User: The target is a RelE/StbE family addiction module toxin from Bacillota.

Target sequence: MAKYQVVFASSFEKEFSRLDNGVQKQILKWIGKHLVNVDFPTAPGKTLKGDLRDYVRFRVGDYRIISLVDENLFVITNIHVGHQRDSYK

Starting nanobody, numbered sequentially along the chain: EVQLVESGGGVVQPGRSLRLSCAASGFTLILAAMHWVRQAPGKGLEWIGNIWLIDLISYNPSLKSLVTISRDDSTNTLYLQMNSLRAEDTAIYYCARSRGIRGYFDYWGKGTLVTVSS

A model of the two together, with the target as the first chain:
């Protein structure tokens, strides 16, 4: 029994729509495999620091997925190209 | 704004096949858990199946051999293929969106009527 329901924020949808189709499929395949219907969707991610400590970051290829746990929802909030300056900053 | 518009219903003879469409606007279809649901005259709602993301597809076990759900992401359109139609498949067919795979349905289409009769 999965503890959380996965949902997508509008911010993710906007950023996702700008990605090419191949990247879109790569991201969604990863999400379906690792985050949907799992008991602990945060296990493969890293908790961010400071003001962002309620967020969990995942790496999928060259992209970073940002998520937030809110009660029983696992909200996927953002996606962008992973640069060194985006990590832990 | 979110809109769901079903089409493709009508009167068909028993034994024939029919493909229903659900045109979606106001959101990206592949990101939403999308369902087909039907309601026969005088009966409650019967869930047919859903599709989400790339390959997350599930069916009502009693209907699995008769139906196929698919999606065309380029046209943001959901499909229901029904085969070997019977009089008992007469119903209003709805597409619906849910919050995650286990949430309640937050948007419904108007429905499209399928009547199976000779």
């Amino acid at each position: 029994m999965a503890k959380y329901q996965v949902v997508f924020a509008s911010s993710f949808e906007k950023e996702f729509s700008r990605l090419d189709n191949g990247v879109q499929k790569q991201i969604l395949k990863w999400i379906g495999k690792h985050l949907v219907n799992v008991d602990f969707p945060t296990a493969p991610g890293k908790t961010l620091k400071g003001d962002l400590r309620d967020y969990v970051r995942f790496r999928v290829g060259d992209y970073r997925i940002i998520s937030l746990v809110d009660e029983n929802l696992f909200v996927i909030t953002n996606i962008h190209v992973g640069h060194q300056r985006d990590s832990y900053k | 704004e979110v809109q769901l518009v079903e089409s493709g219903g009508g009167v068909v003879q028993p034994g024939r096949s029919l493909r229903l469409s659900c045109a979606a606007s106001g959101f990206t279809l592949i990101l939403a858990a999308m369902h087909w649901v039907r309601q026969a005259p005088g009966k409650g709602l019967e869930w047919i199946g859903n599709i989400w993301l790339i390959d997350l597809i599930s069916y009502n076990p009693s209907l699995k051999s008769l139906v196929t759900i698919s999606r065309d992401d380029s046209t943001n359109t959901l499909y229901l293929q029904m085969n070997s139609l019977r009089a008992e498949d007469t119903a209003i067919y709805y597409c619906a969106r849910s919050r995650g795979i286990r949430g309640y349905f937050d948007y419904w289409g108007k429905g499209t009527l399928v009547t199976v009769s000779s």

Reply: All structures and outcomes here come from computational predictions of the interface, not from measurements.

User: In the first trial, does the binder's L53N/R99L compromise recognition of the target?

Reply: Yes, predicted recognition suffers badly. Binder L53 in CDR2 originally rests against target F8 and L28, while R99 in CDR3 only grazes the target. The variant has no reliable pose. A polar asparagine may suit that greasy patch poorly, though the two mutations are not separated here.

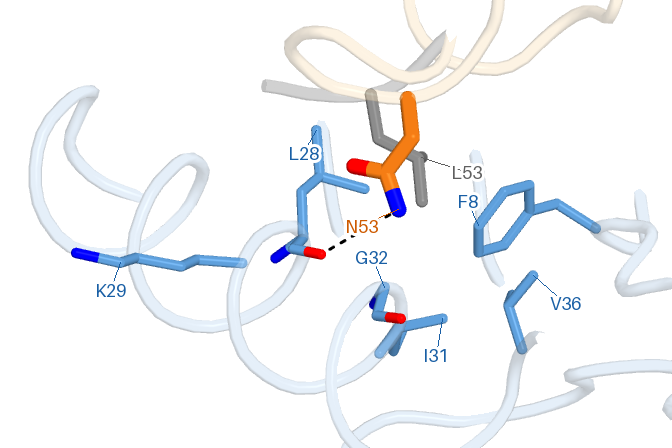
L53N near target F8 and L28, with the old side chain gray, the new one orange and target residues blue. Dashes in these pictures mark polar contacts in a single prediction; the discussion ignores those that don't recur across predictions.

User: Would the W52Q variant outcompete the running best, still the starting design?

Reply: No, it is predicted to lose by a wide margin. W52 in CDR2 covers target V6, F8 and V36, and with glutamine no convincing complex forms. This nonpolar patch seems to need a broad hydrophobic partner.

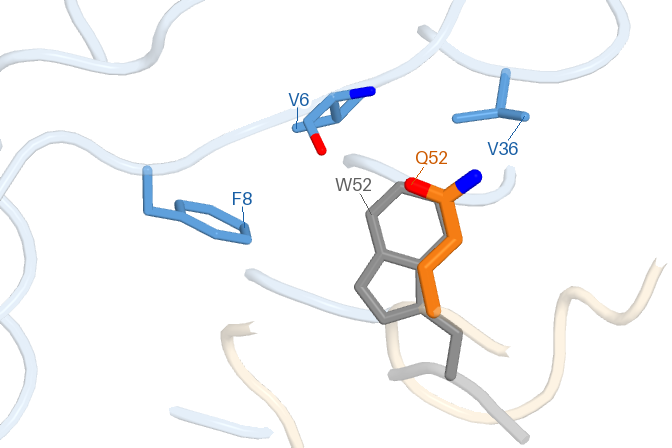
W52Q beside target V6, F8 and V36.

User: What happens to binding when the binder carries T28M/L56Y?

Reply: Predicted binding stays level, so neither mutation is kept. In CDR1, M28 gives up threonine's side-chain hydrogen bond to target E13, keeps the backbone one and reaches target F16 and S17. In CDR2, Y56 still touches target V36 and adds a hydrogen bond to the backbone of G32. Gains and losses may cancel.

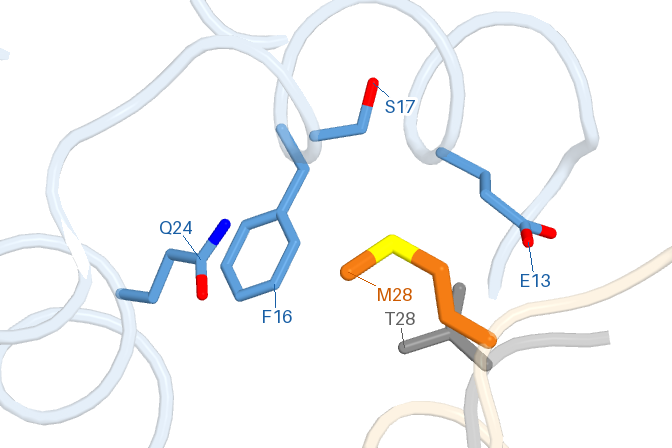
T28M with target E13, F16 and S17.

User: Say whether T28V/L53F hurts or helps binding.

Reply: It hurts predicted binding severely, leaving no dependable pose. Valine cannot make T28's side-chain hydrogen bond to target E13, and phenylalanine may be too bulky for L53's place against target F8 and L28. Either could be responsible.

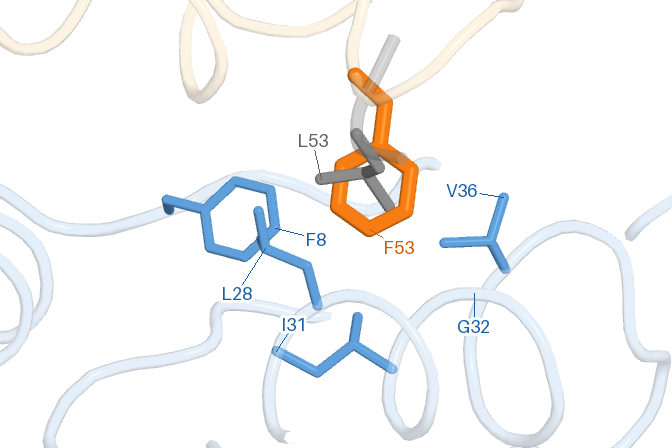
L53F among target F8, L28 and I31.

User: Does A32F/W52F/R99L/R102E compromise recognition?

Reply: No, predicted recognition improves, and this becomes the running best. In CDR3, L99 settles against target V7, which arginine only brushed, while E102 leans on target Q5 without R102's hydrogen bonds to Q5 and N37. F52 retains target F8 but loses V6 and V36, and its neighbour L53 gains target I31. F32 in CDR1 makes no lasting contact. Pairing leucine with valine is a plausible benefit, but no single mutation can take the credit.

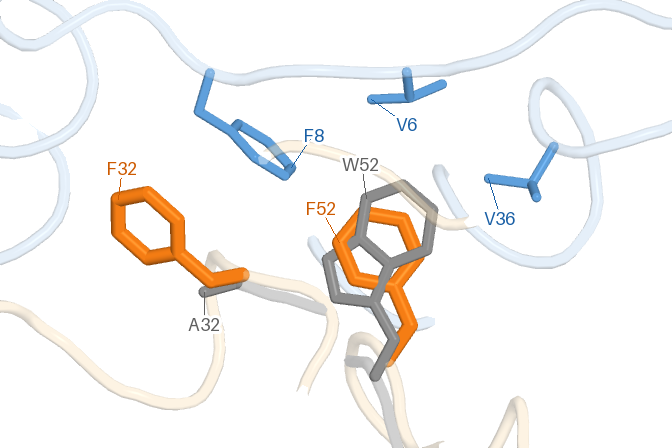
W52F and A32F, shown with target V6, F8 and V36.

User: Would adding L53V outcompete this new running best?

Reply: No, it is expected to lose. Leucine touches target F8, L28 and I31, whereas valine reaches only F8. Both are hydrophobic, so the likely problem is that valine is too short to span the gap from the target's strand to its helix.

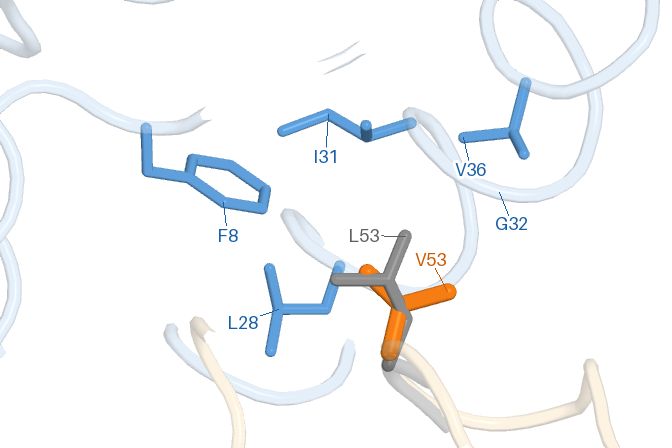
L53V facing target F8, L28 and I31.

User: What happens to binding with F27Y/L99F/I101V/E102D?

Reply: Modelled binding deteriorates. Binder positions 27 in CDR1 and 101 in CDR3 stay at the fringe, F99 still meets target V7, and D102 still meets target Q5. Binder I30 even gains target F16, so the contacts do not explain the decline.

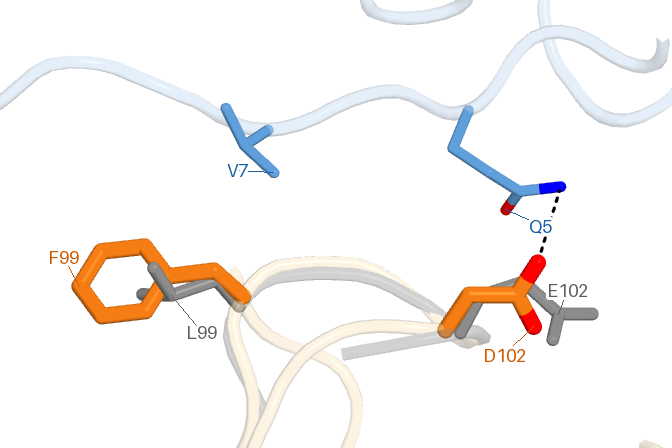
L99F and E102D alongside target Q5 and V7.

User: Does F52D/D55T/L56D/L99V hurt or help?

Reply: It hurts greatly in the prediction, and the binder cannot be placed with confidence. Aspartates replace the residues covering target F8 and V36, D55 in CDR2 loses the charge that pairs with target K29, and the side chain facing target V7 shrinks. Burying charges on nonpolar surface is probably costly, although the causes are entangled.

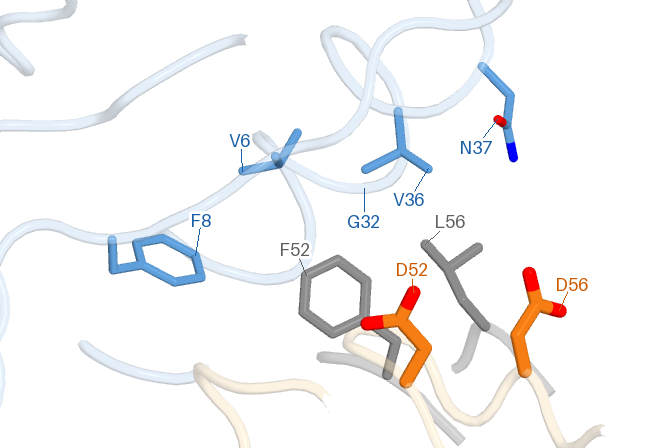
F52D and L56D near target V6, F8 and V36.

User: Is recognition compromised by L31I/D55N/I101L/E102I?

Reply: Yes, it is predicted to weaken. In CDR1, isoleucine keeps L31's contacts with target F8, F12, E13, F16 and L28. Binder L101 remains peripheral, I102 makes a backbone hydrogen bond to target Q5, and T28 and I30 pick up target F16. The clearest loss is D55's salt bridge to target K29, which makes it a suspect, though isoleucine's different shape could also matter.

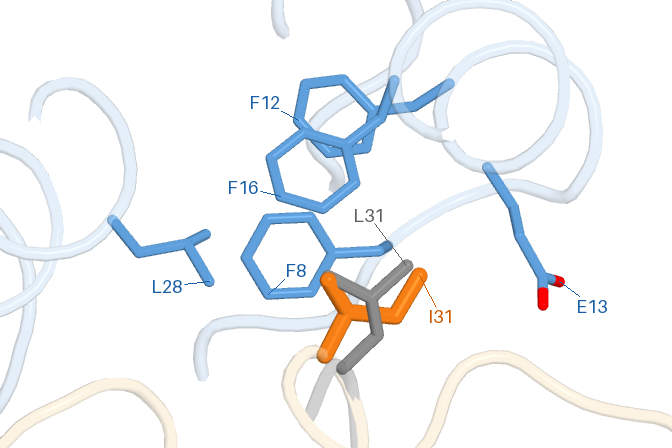
L31I surrounded by target F8, F12, E13, F16 and L28.

User: Would I30V/I54Q/I101Y/E102H outcompete the running best?

Reply: No, it is expected to fall behind. V30 touches target F16 as well as L28, Q54 keeps isoleucine's contacts with target K25, L28 and K29, and Y101 and H102 both form backbone hydrogen bonds to target Q5. However, binder L31 loses target L28. The added polar contacts may not compensate for poorer hydrophobic packing.

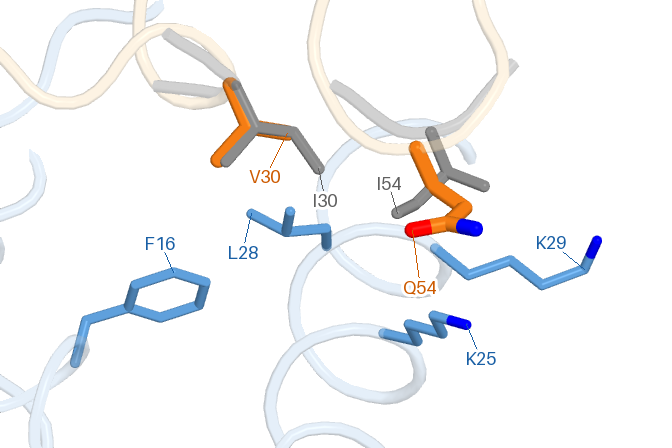
I54Q and I30V with target F16, K25, L28 and K29.

User: How does binding respond to T28N/L53V/L56H/L99Y?

Reply: Computed binding declines. N28 loses both hydrogen bonds to target E13, V53 again misses target L28 and I31, and binder I54 slips off target K25. H56 adds a hydrogen bond to the backbone of target G32, and Y99 stays on target V7. Since L53V is unfavorable alone, it probably contributes here.

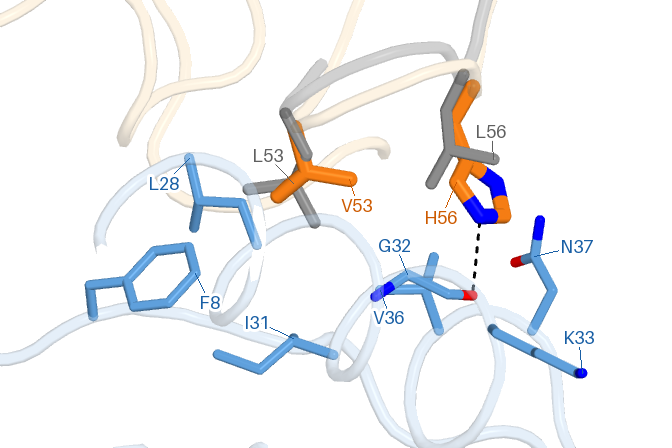
L53V and L56H near target F8, L28, G32 and V36.

User: Say whether F52V hurts or helps.

Reply: It sharply hurts predicted binding. The ring lying against target F8 is gone, and no trustworthy pose remains. Together with the glutamine and aspartate variants, this suggests that binder position 52 needs a large aromatic side chain and that a small hydrophobic one is insufficient.

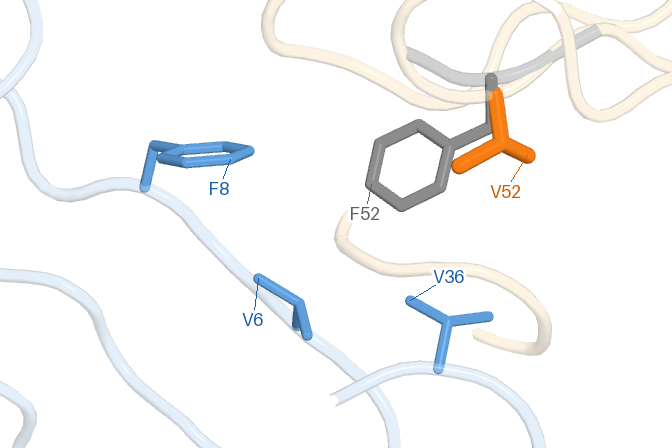
F52V opposite target V6, F8 and V36.

User: Does I101Y alone compromise recognition?

Reply: Yes, modelled recognition weakens. Isoleucine only skims target Q5 and V36, and tyrosine gains a backbone hydrogen bond to Q5. Elsewhere, though, binder L53, L99 and E102 lose their packing against target L28, V7 and Q5, respectively. Accommodating the larger ring may shift the binder off more useful contacts.

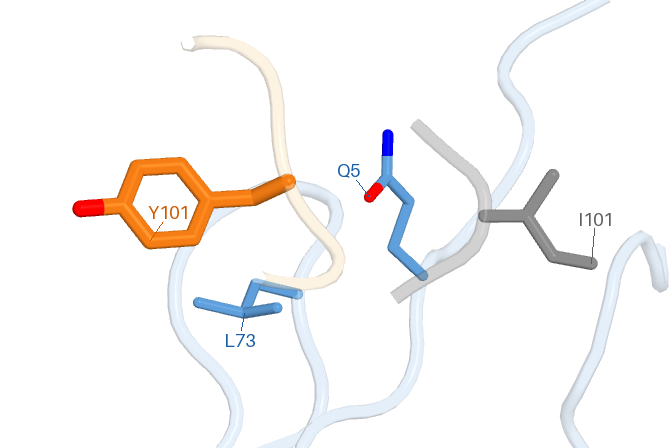
I101Y near target Q5 and L73, with the old binder superimposed on the new pose.

User: Would the G100N variant outcompete the running best?

Reply: Yes, it is predicted to, and the mutation is carried forward. G100 in CDR3 hardly reaches target V6 and V7, whereas asparagine sits against V7, and binder F52 regains target V36. A side chain here may fill a gap beside the target's strand, and replacing glycine may also steady the loop.

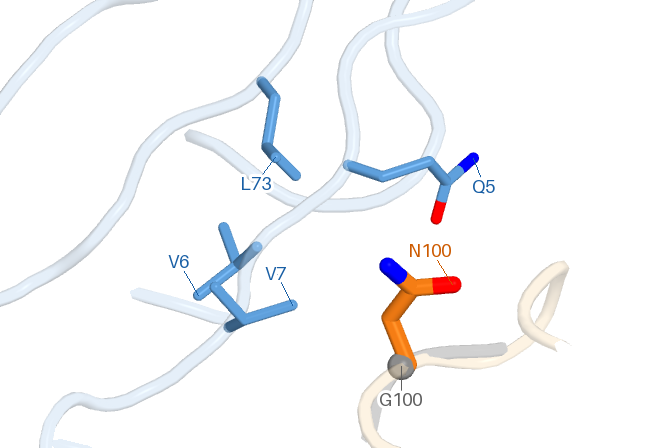
G100N beside target Q5, V6 and V7.

User: What happens to binding when I30V is added?

Reply: It is expected to stay about the same, so the running best keeps I30. Both side chains touch target L28, which suggests that isoleucine's extra carbon adds little at this CDR1 position.

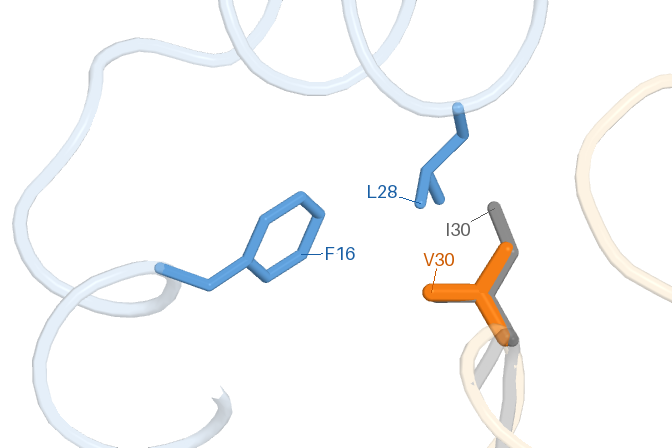
I30V next to target F16 and L28.

User: Does F27N/I30F/L31Y/F52W hurt or help?

Reply: It hurts heavily, with no credible complex predicted. Binder F27 is marginal to the interface, and tryptophan at 52 is compatible with the starting pose, so suspicion falls on the larger rings at 30 and 31. L31 is closely enclosed by target residues including F8, F12 and F16, where tyrosine may not fit. This trial does not isolate that effect.

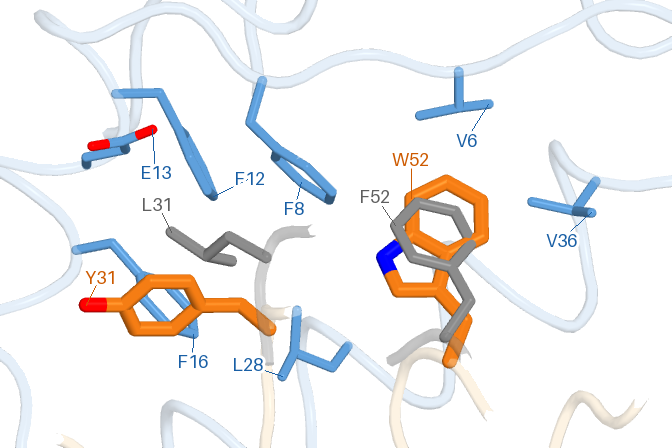
L31Y and F52W with target F8, F12, F16 and V36.

User: Does T28K/F52W compromise recognition?

Reply: Yes, computed recognition drops. K28 keeps the backbone hydrogen bond to target E13 and reaches F16, but loses threonine's side-chain bond and forms no salt bridge. W52 adds target V6, while binder N100 trades packing on target V7 for a hydrogen bond to the V6 backbone. These mixed changes do not single out a cause.

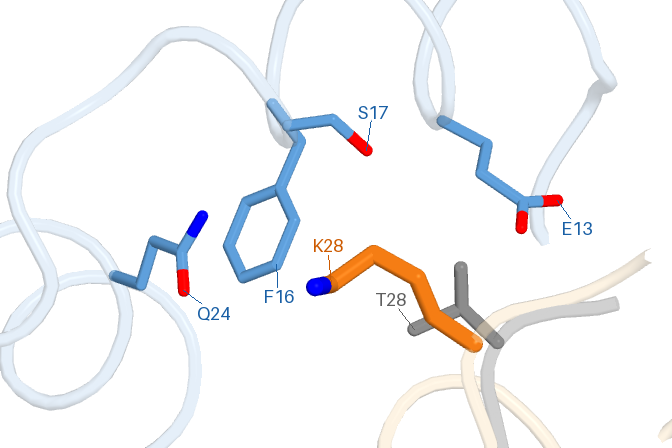
T28K near target E13, F16 and S17.

User: Would T28I/I101T outcompete the running best?

Reply: Yes, it is expected to win, and both mutations are kept. I28 gives up the side-chain hydrogen bond to target E13 but holds the backbone one and lies across E13, F16 and S17. T101 only brushes target Q5. Binder N100 gains a hydrogen bond to the backbone of target V6 while retaining V7, and F52 loses target V36. Broader helix coverage may help, but M28 makes the same contacts in a trial with no gain, so the CDR3 change may matter too.

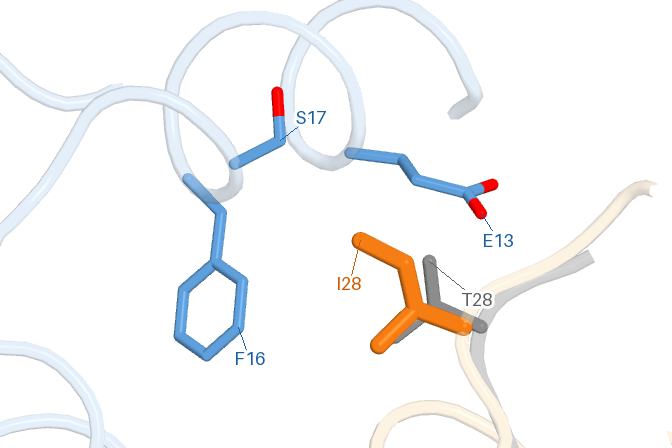
T28I against target E13, F16 and S17.

User: What happens to binding when the binder carries I30K?

Reply: Predicted binding deteriorates steeply, so I30 stays. In the running best it touches target F16 and L28. Lysine keeps both and adds a hydrogen bond to target Q24, so lost contacts are not the explanation. The likely cost is placing a charge against hydrophobic surface, where valine is tolerated.

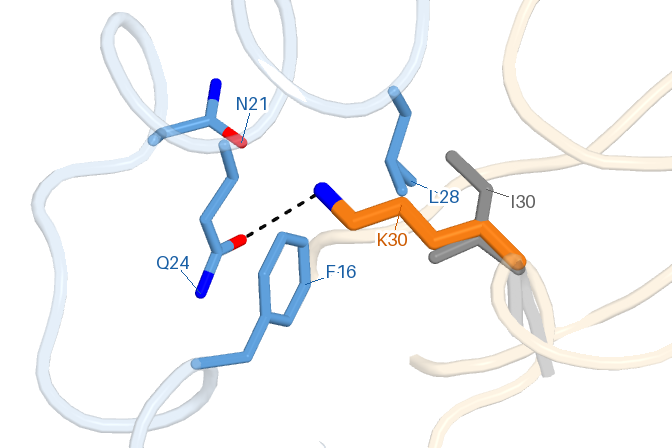
I30K among target F16, Q24 and L28.

User: Which design is best overall?

Reply: It carries T28I/A32F/W52F/R99L/G100N/I101T/R102E, has a confidently modelled interface and is predicted to bind far better than the start.

Final sequence: EVQLVESGGGVVQPGRSLRLSCAASGFILILFAMHWVRQAPGKGLEWIGNIFLIDLISYNPSLKSLVTISRDDSTNTLYLQMNSLRAEDTAIYYCARSLNTEGYFDYWGKGTLVTVSS

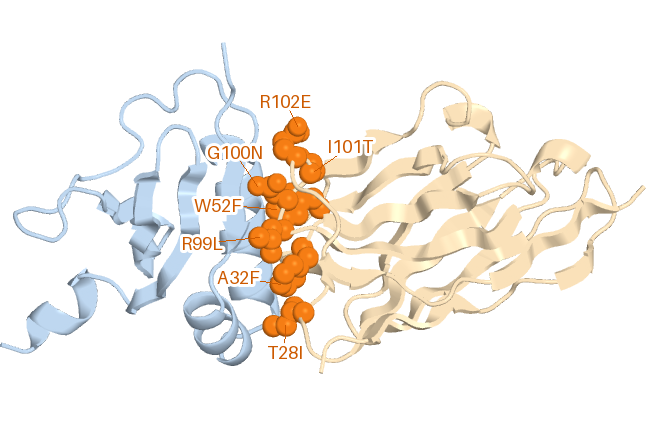
The whole final complex, with the target pale blue, the binder pale orange and side chains that differ from the start as orange spheres.

User: What does this target want from a binder?

Reply: The predictions favor a closely fitted hydrophobic core from CDR1 and CDR2, centred on target F8, F16 and L28. On the binder, that means leucine at 31, an aromatic ring at 52, leucine's reach at 53, and isoleucine or valine at 30. Around the core, the best design keeps I54 along the target's helix, D55 paired with target K29, and L56 on target V36, though none of these is tested alone. Its I28 covers target E13, F16 and S17 while preserving the backbone hydrogen bond.

In CDR3, the predictions favor modest side chains along the target's Q5 to V7 strand. Asparagine at 100 has the clearest support, while L99, T101 and E102 arrive in combinations.

They disfavor lysine at 30, small or polar residues at 52, shortening 53 and tyrosine at 101, and less certainly large rings at 30, 31 and 53. An extra hydrogen bond is not expected to pay off if it buries a charge or disturbs the existing packing.